# Designing a minibinder for an HTH MarR-type domain-containing protein from Rhodospirillales

Target sequence: MTDHPIITQNNSHELLIDDRIAHVIKGVTNIMVRSLQKKLNDYDVPFSHWAILRILWHQDGMSQRELSAKAGVMEPTTANIVLQMEVRGHIIRRHLGSNKRKRHVFLTTQGKKLEHQLVPLAEDVNKVATRGISKKDLKLLRSTLTKMIRNLDDRSQE

Starting binder sequence: MSEEERERYKRLAEELVEEIAELNPESREAVESFLEVLEEGEYSPEEIVEGLKEVLWMLRGFY

Predicted structure:
């Protein structure tokens, strides 16, 4: 059997470095998320739960609406994820009014302990991903990406 | 929304919930009980389906 040149090198390299910025950003995001999810599997924590936990570790007791806004996901998405997290014992929901959207999400002791275990995993993914990139370039990258976000904010387009 | 279109969204939501529950079996009952949200009317059927798709994508590592 003969090796196919397309299979070995060129296709995977070219697919990863497409010149369109949106494609590159999506590729980097997907690879980083998959890398983190692989590490999170050792703790039986889906990336979807991580996305909510990281917000709560910074500021506990947020409403599901606030969590959705900070996580960049739809409110039904957050509602579903929070139900799963409650069954696992990582959070509890407390009612502050008659509206279900006003339920606030609090870390349990178990949920708080996960920060110590899981944050180092995310830091390791970031460390590997940024290997060989200077602090100056990372600062420029962050500011450039932030500007792209502002350029696409609907307040300036509409 | 027509009654026919609402029923289609319900079936799709049920399929998505099953996929999520299979990928996250420890939370199966919580995920299945989420379908009650359709009856509460807090979110439109479209919002529920799109939200469930988003949960599934996050579970498969596409975020």

All structures and mutation effects described here are computer predictions, with no laboratory measurement behind them.

## 1. Binder position 32

Glu32 to Lys is predicted to strengthen binding. Neither side chain, in the binder's second helix, holds a steady contact with the target. Elsewhere, binder Val55 loses target Ile81 and binder Phe62 loses target Arg34, so the contacts do not explain the gain. This variant becomes the parent, the design on which further mutations are made.

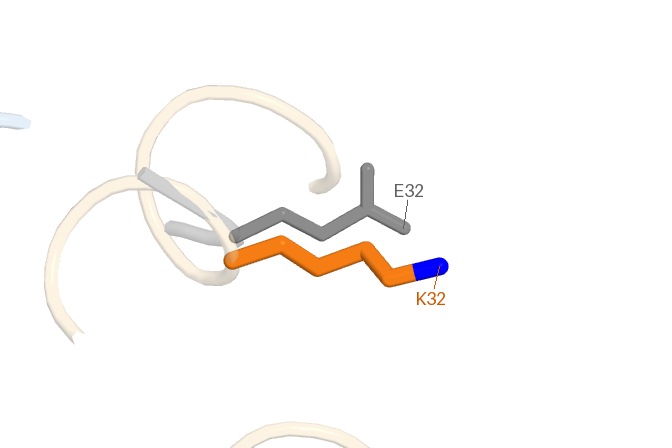
Glu32 to Lys, with the old side chain gray and the new one orange; target residues, blue in close-ups, are too distant to appear. These views use one predicted model apiece and draw its polar contacts as dashes; the text goes by what most predictions agree on, which may be fewer bonds.

## 2. Binder positions 36, 48 and 63

Glu36 to Lys, Ile48 to Ala and Tyr63 to Phe are together expected to enhance affinity. At the binder's C-terminus, Tyr63 only grazes target Asn30, whereas Phe63 rests against target Val33 and Phe47, plausibly a better setting for a ring without a hydroxyl. Lys36 and Ala48 touch the target only lightly.

The binder also shifts. Its Asn24 and Glu26 give up their polar bonds, while Glu29 forms a salt bridge with target Arg88 and the Ala30 backbone hydrogen-bonds to target Asn80. No single mutation can be credited, and all three carry forward in the new parent.

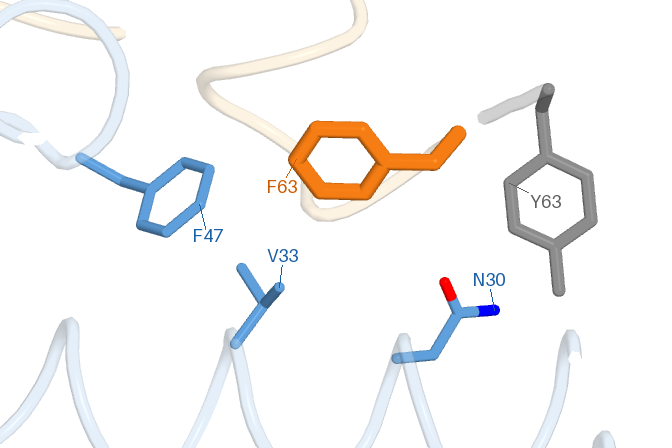
Tyr63 to Phe near target Asn30, Val33 and Phe47, with the old binder overlaid on the new pose.

## 3. Binder position 43

Tyr43 to Asn is predicted to weaken binding sharply. From the loop between the second and third helices, the parent's ring lies against target Glu75, Pro76 and Ala79. Small, polar Asn probably cannot cover that surface, and the variant has no reliable placement. Tyr43 stays.

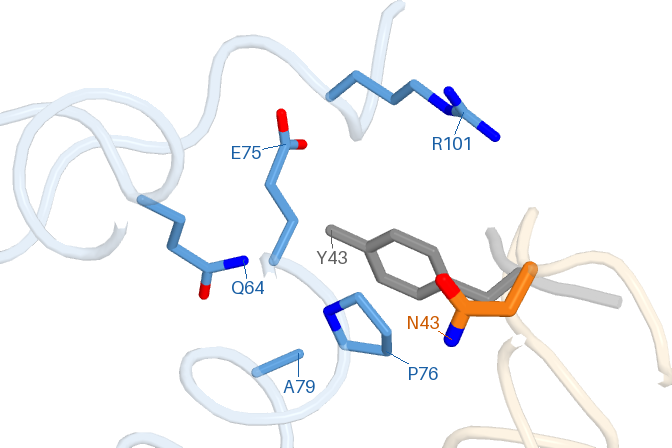
Tyr43 to Asn on the parent's pose, near target Gln64, Glu75, Pro76, Ala79 and Arg101.

## 4. Binder positions 26, 29 and 40

With Glu26 to Arg, Glu29 to Met and Glu40 to Gln, the variant comes out far behind in the prediction, and its position is uncertain. Arg26 could relieve repulsion from target Asp44, but the other mutations remove the charges that pair Glu29 with target Arg88 and Glu40 with target Arg93 and Arg103. Those losses may dominate. The parent is kept.

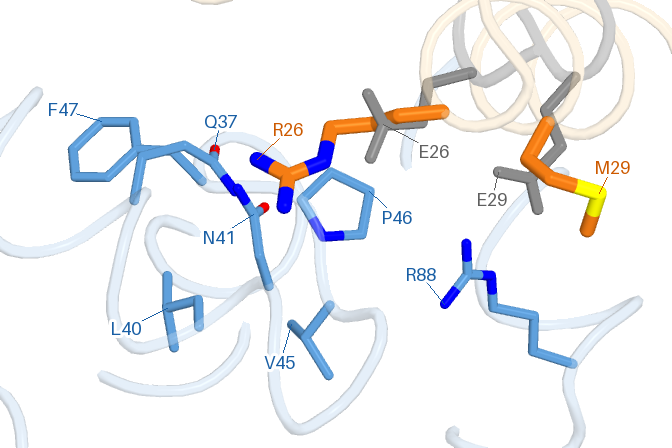
Glu26 to Arg and Glu29 to Met on the parent's pose, with target residues including Pro46, Phe47 and Arg88.

## 5. Binder positions 26, 40 and 58

Glu26 to Asp, Glu40 to Tyr and Met58 to Asp are expected to reduce affinity greatly. No dependable pose emerges. Asp26 retains the negative charge, Tyr40 cannot form salt bridges, and Asp58 puts a charge where Met fits against target Ser48 and Val73. Either of the last two could be costly, and none is adopted.

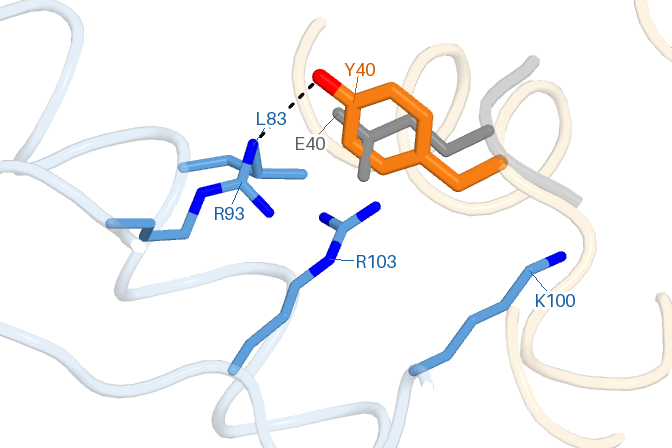
Glu40 to Tyr beside target Leu83, Arg93, Lys100 and Arg103.

## 6. Binder positions 29, 30 and 51

Combining Glu29 to Gln, Ala30 to Tyr and Gly51 to Leu is predicted to diminish binding severely, leaving the docking unresolved. Gln29 lacks the charge to pair with target Arg88. The other mutations may crowd the interface, since Ala30 bonds to target Asn80 through its backbone and Gly51 skims target Met74, Pro76 and Thr77. The parent stands.

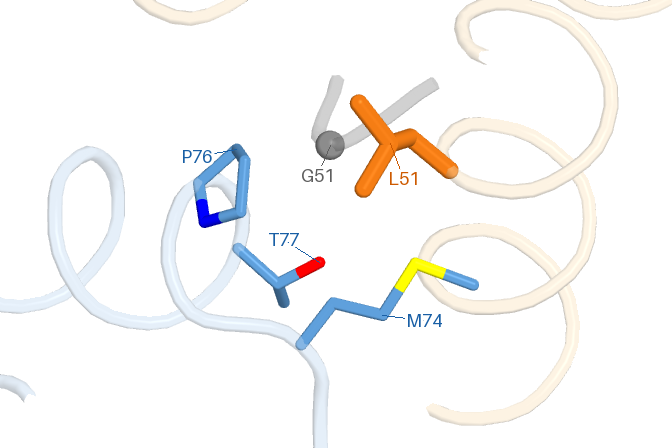
Gly51 to Leu facing target Met74, Pro76 and Thr77.

## 7. Binder positions 50, 52 and 54

The variant carrying Glu50 to Asp, Leu52 to Asp and Glu54 to Lys is expected to be a much weaker binder. It finds no convincing pose and is dropped. In the parent's third helix, Glu50 leans on target Met74, and Glu54 hydrogen-bonds to target Thr77 and the Met74 backbone. Lys cannot accept those bonds. Leu52 scarcely reaches the target, but a charge there might disturb the binder's fold.

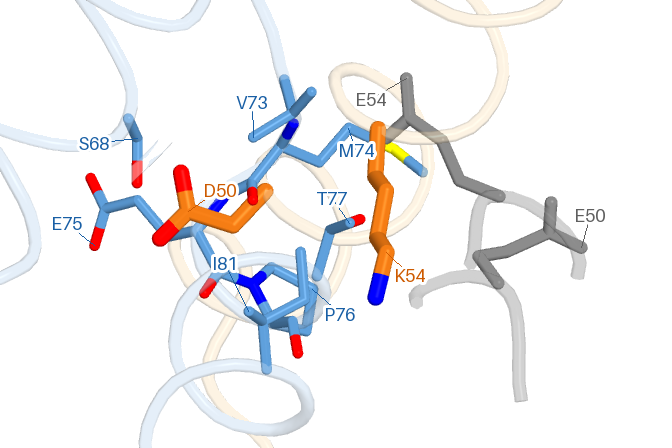
Glu54 to Lys and Glu50 to Asp on the parent's pose, with target residues including Val73, Met74 and Thr77.

## 8. Binder position 54

Glu54 to Leu alone falls far behind in the prediction, with no trustworthy placement. Leu could in principle preserve the packing against target Val73, Met74 and Thr77, but not the hydrogen bonds. This suggests that the polar end of Glu54 matters, and it is retained.

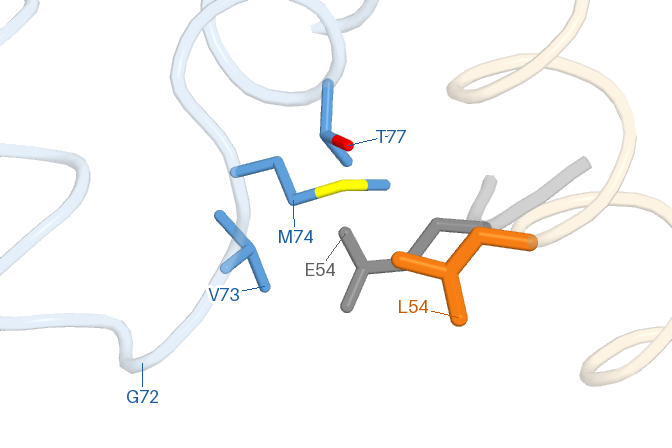
Glu54 to Leu on the parent's pose, beside target Gly72, Val73, Met74 and Thr77.

## 9. Binder position 34

Phe34 to Tyr is predicted to weaken binding drastically, and the binder can no longer be placed reliably. This second-helix ring only brushes target Asn80 in the parent, so its contacts do not account for the loss. The hydroxyl may lack room or a bonding partner. Phe34 remains.

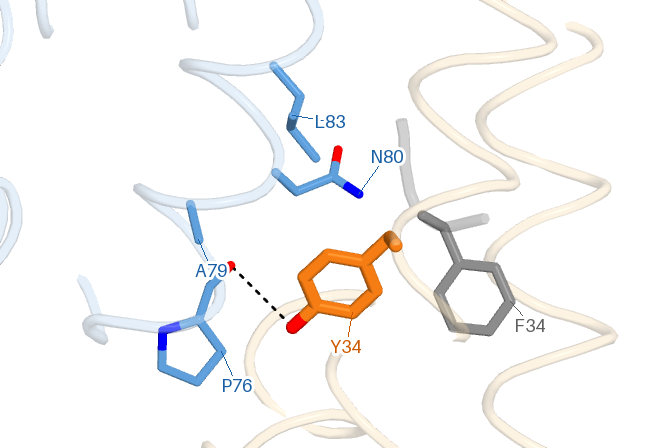
Phe34 to Tyr near target Pro76, Ala79, Asn80 and Leu83.

## 10. Binder position 29

On its own, Glu29 to Met is expected to reduce affinity. Glu29 lies against target Gln84 and pairs with target Arg88, while Met makes no lasting contact. The binder shifts, bringing Phe34 and Val37 onto target Pro76 but breaking the bond from Ala30 to target Asn80. The salt bridge seems to help set the pose, and Glu29 is kept.

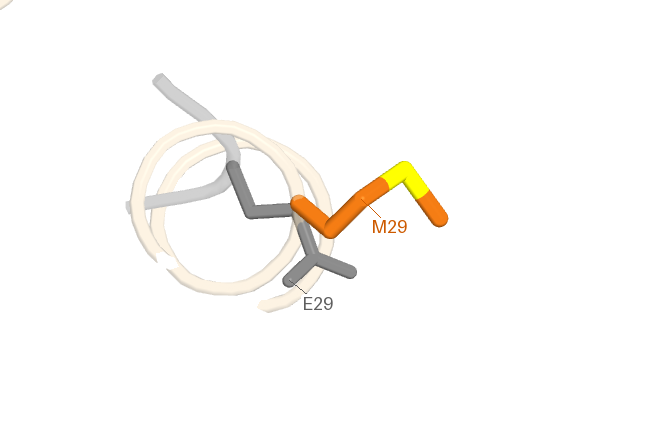
Glu29 to Met, with the old binder overlaid on the new pose and no target residue near enough to show.

## 11. Binder position 36

Lys36 to Gln leaves predicted binding essentially unchanged. Lys grazes target Leu83 and Val87, whereas Gln settles against Leu83, and binder Val55 gains contact with target Thr77. A positive charge appears unnecessary here, but with no clear gain the parent keeps Lys.

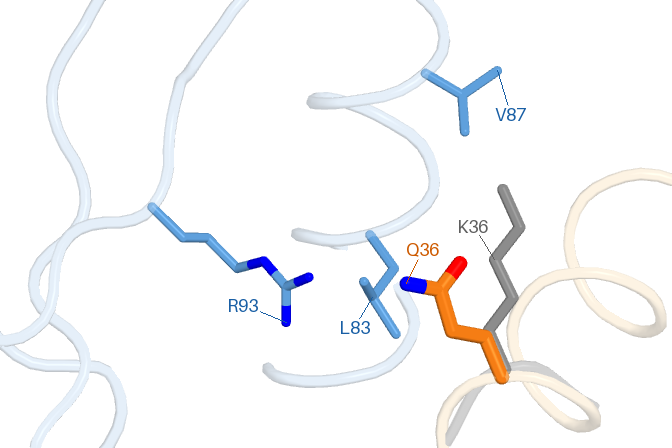
Lys36 to Gln near target Leu83, Val87 and Arg93.

## 12. Binder positions 29, 48 and 55

Glu29 to Arg, Ala48 to Leu and Val55 to Ser are predicted to diminish binding greatly. The pose is undetermined. Arg29 would put a like charge near target Arg88, Leu48 adds bulk by target Pro76, and Ser55 offers less nonpolar surface than Val to target Asn80 and Ile81. Their effects cannot be separated, and all are discarded.

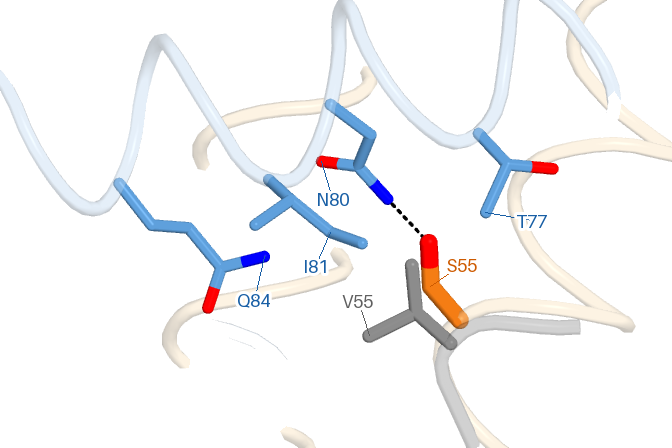
Val55 to Ser beside target Thr77, Asn80, Ile81 and Gln84.

## 13. Binder positions 51, 54 and 61

With Gly51 to Lys, Glu54 to Gln and Gly61 to Val, the variant is expected to be a far weaker binder and has no settled pose. Lys51 may crowd target Pro76 and Thr77, while uncharged Gln54 may bond less well to target Met74 and Thr77. Val61 could restrict the binder's tail, where Gly just reaches target Asn30. The parent is unchanged.

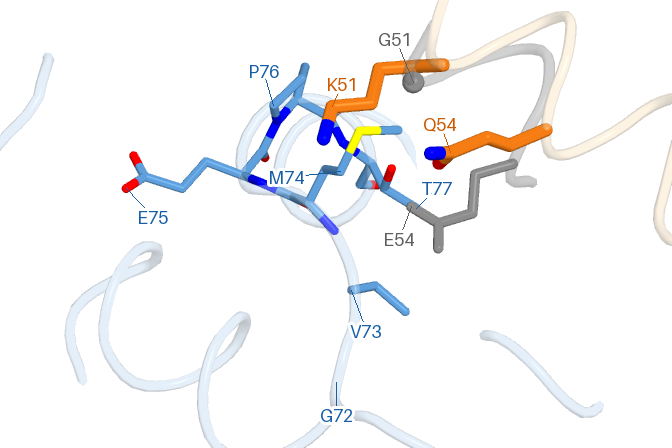
Glu54 to Gln and Gly51 to Lys on the parent's pose, along target Gly72 through Thr77.

## 14. Binder positions 40, 43 and 63

Glu40 to Lys, Tyr43 to Lys and Phe63 to Asn come out far behind in the prediction, without a credible pose. Lys40 would likely repel target Arg93 and Arg103. The other mutations remove the rings that cover target Pro76 and Phe47, respectively. Any could contribute, and none carries forward.

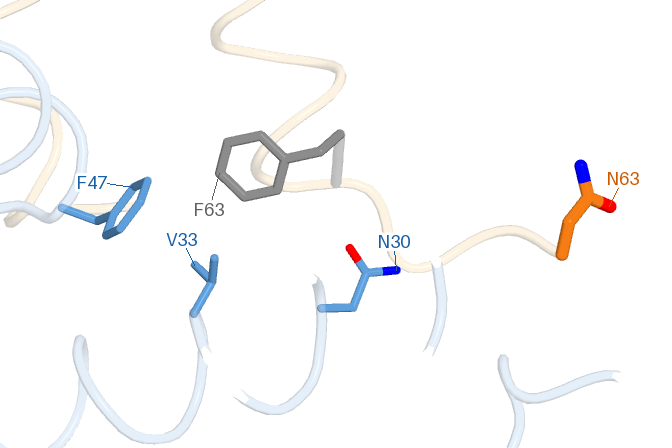
Phe63 to Asn on the parent's pose, near target Asn30, Val33 and Phe47.

## 15. Binder positions 36, 42 and 47

Lys36 to Glu, Glu42 to Met and Glu47 to Lys are predicted to weaken binding. Position 36 loses its light touch on target Leu83 and Val87, and loop position 42 no longer brushes target Lys100, Arg101 and Arg103, a basic patch that may prefer an acid. Lys47 only skims target Met74 and Pro76. Binder Asn24 and Glu26 again take over target Arg88 from Glu29, as in the starting design. The parent is retained.

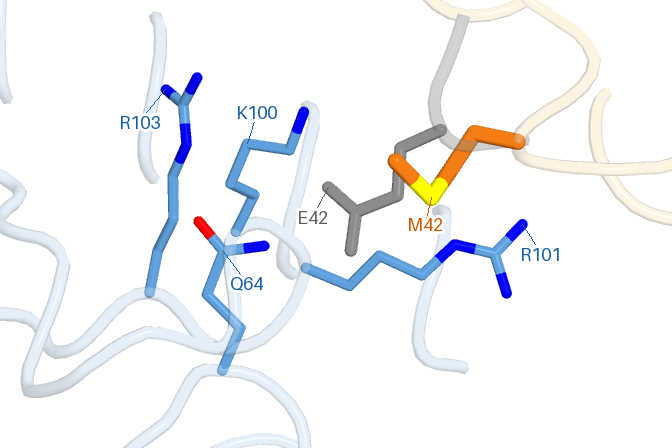
Glu42 to Met near target Gln64, Lys100, Arg101 and Arg103.

## 16. Binder positions 42, 47 and 54

A steep drop in affinity is expected from Glu42 to Lys, Glu47 to Lys and Glu54 to Asp, and no reliable pose remains. Asp54 keeps the charge but may be too short to reach target Thr77 and the Met74 backbone. Lys42 also brings a positive charge to the target's basic patch, so length is not isolated as the cause. The variant is set aside.

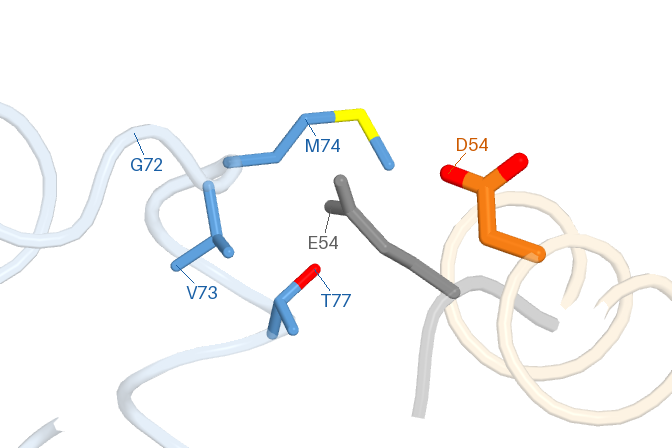
Glu54 to Asp on the parent's pose, beside target Gly72, Val73, Met74 and Thr77.

## 17. Binder position 23

Leu23 to Pro is predicted to boost binding substantially. Neither residue has a steady target contact, so the contacts offer no explanation. Proline restricts the backbone and may stiffen the loop leading into the binder's second helix, helping to position it. This variant becomes the parent.

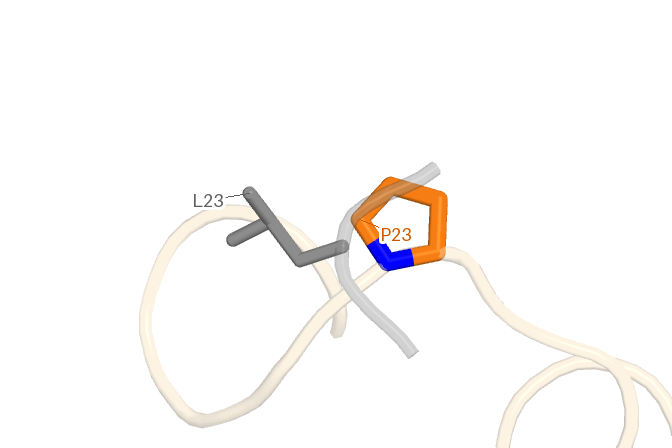
Leu23 to Pro, with no target residue close enough to be drawn.

## 18. Binder positions 30, 48 and 63

Ala30 to Gln, Ala48 to Arg and Phe63 to Tyr are expected to reduce affinity markedly. Gln30 loses the backbone bond to target Asn80, Arg48 loses the slight contact with target Pro76, and Tyr63 leaves target Val33 and Phe47. The binder shifts, and although Phe34 gains packing, Glu29 parts from target Arg88. Added bulk may displace the helices, though no one mutation can be blamed. The parent is kept.

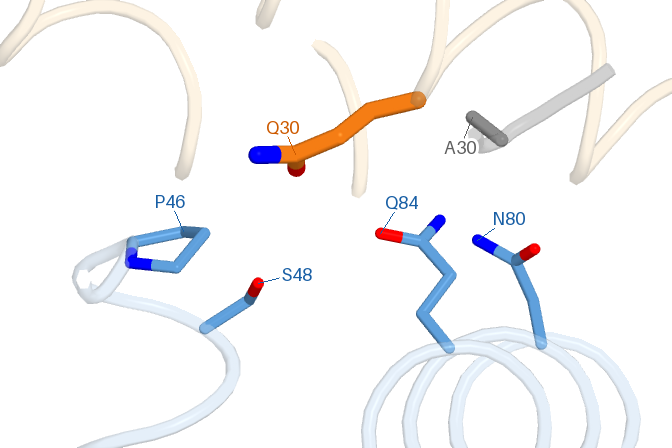
Ala30 to Gln near target Pro46, Ser48, Asn80 and Gln84.

## What the predictions favor

The best design is variant 17, which carries Leu23 to Pro, Glu32 to Lys, Glu36 to Lys, Ile48 to Ala and Tyr63 to Phe. It is expected to be a much stronger binder than the starting design, and its interface is modelled with confidence.

Final binder sequence: MSEEERERYKRLAEELVEEIAEPNPESREAVKSFLKVLEEGEYSPEEAVEGLKEVLWMLRGFF

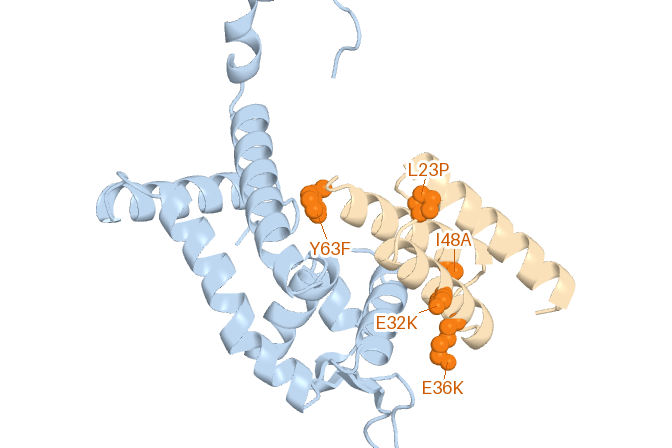
The final complex, with the target pale blue, the binder pale orange and side chains that differ from the start as orange spheres.

The predictions favor a binder with Glu54 to hydrogen-bond to target Thr77 and the Met74 backbone, a Tyr43 ring over target Glu75, Pro76 and Ala79, and an acidic residue at 29 for target Arg88. Single mutations support each of these, along with Phe34 and Pro23, whose benefits are less well explained by contacts.

Combined mutations give less direct support for binder Glu40 against target Arg93 and Arg103, Phe63 on target Val33 and Phe47, and nonpolar side chains at 55 and 58 near target Ile81 and Ser48. Binder position 36 accepts Lys or Gln. The models argue against removing the paired acids, replacing interface rings with nonaromatic polar side chains, adding a hydroxyl at 34 and, more tentatively, adding bulk at 30, 48 or 51.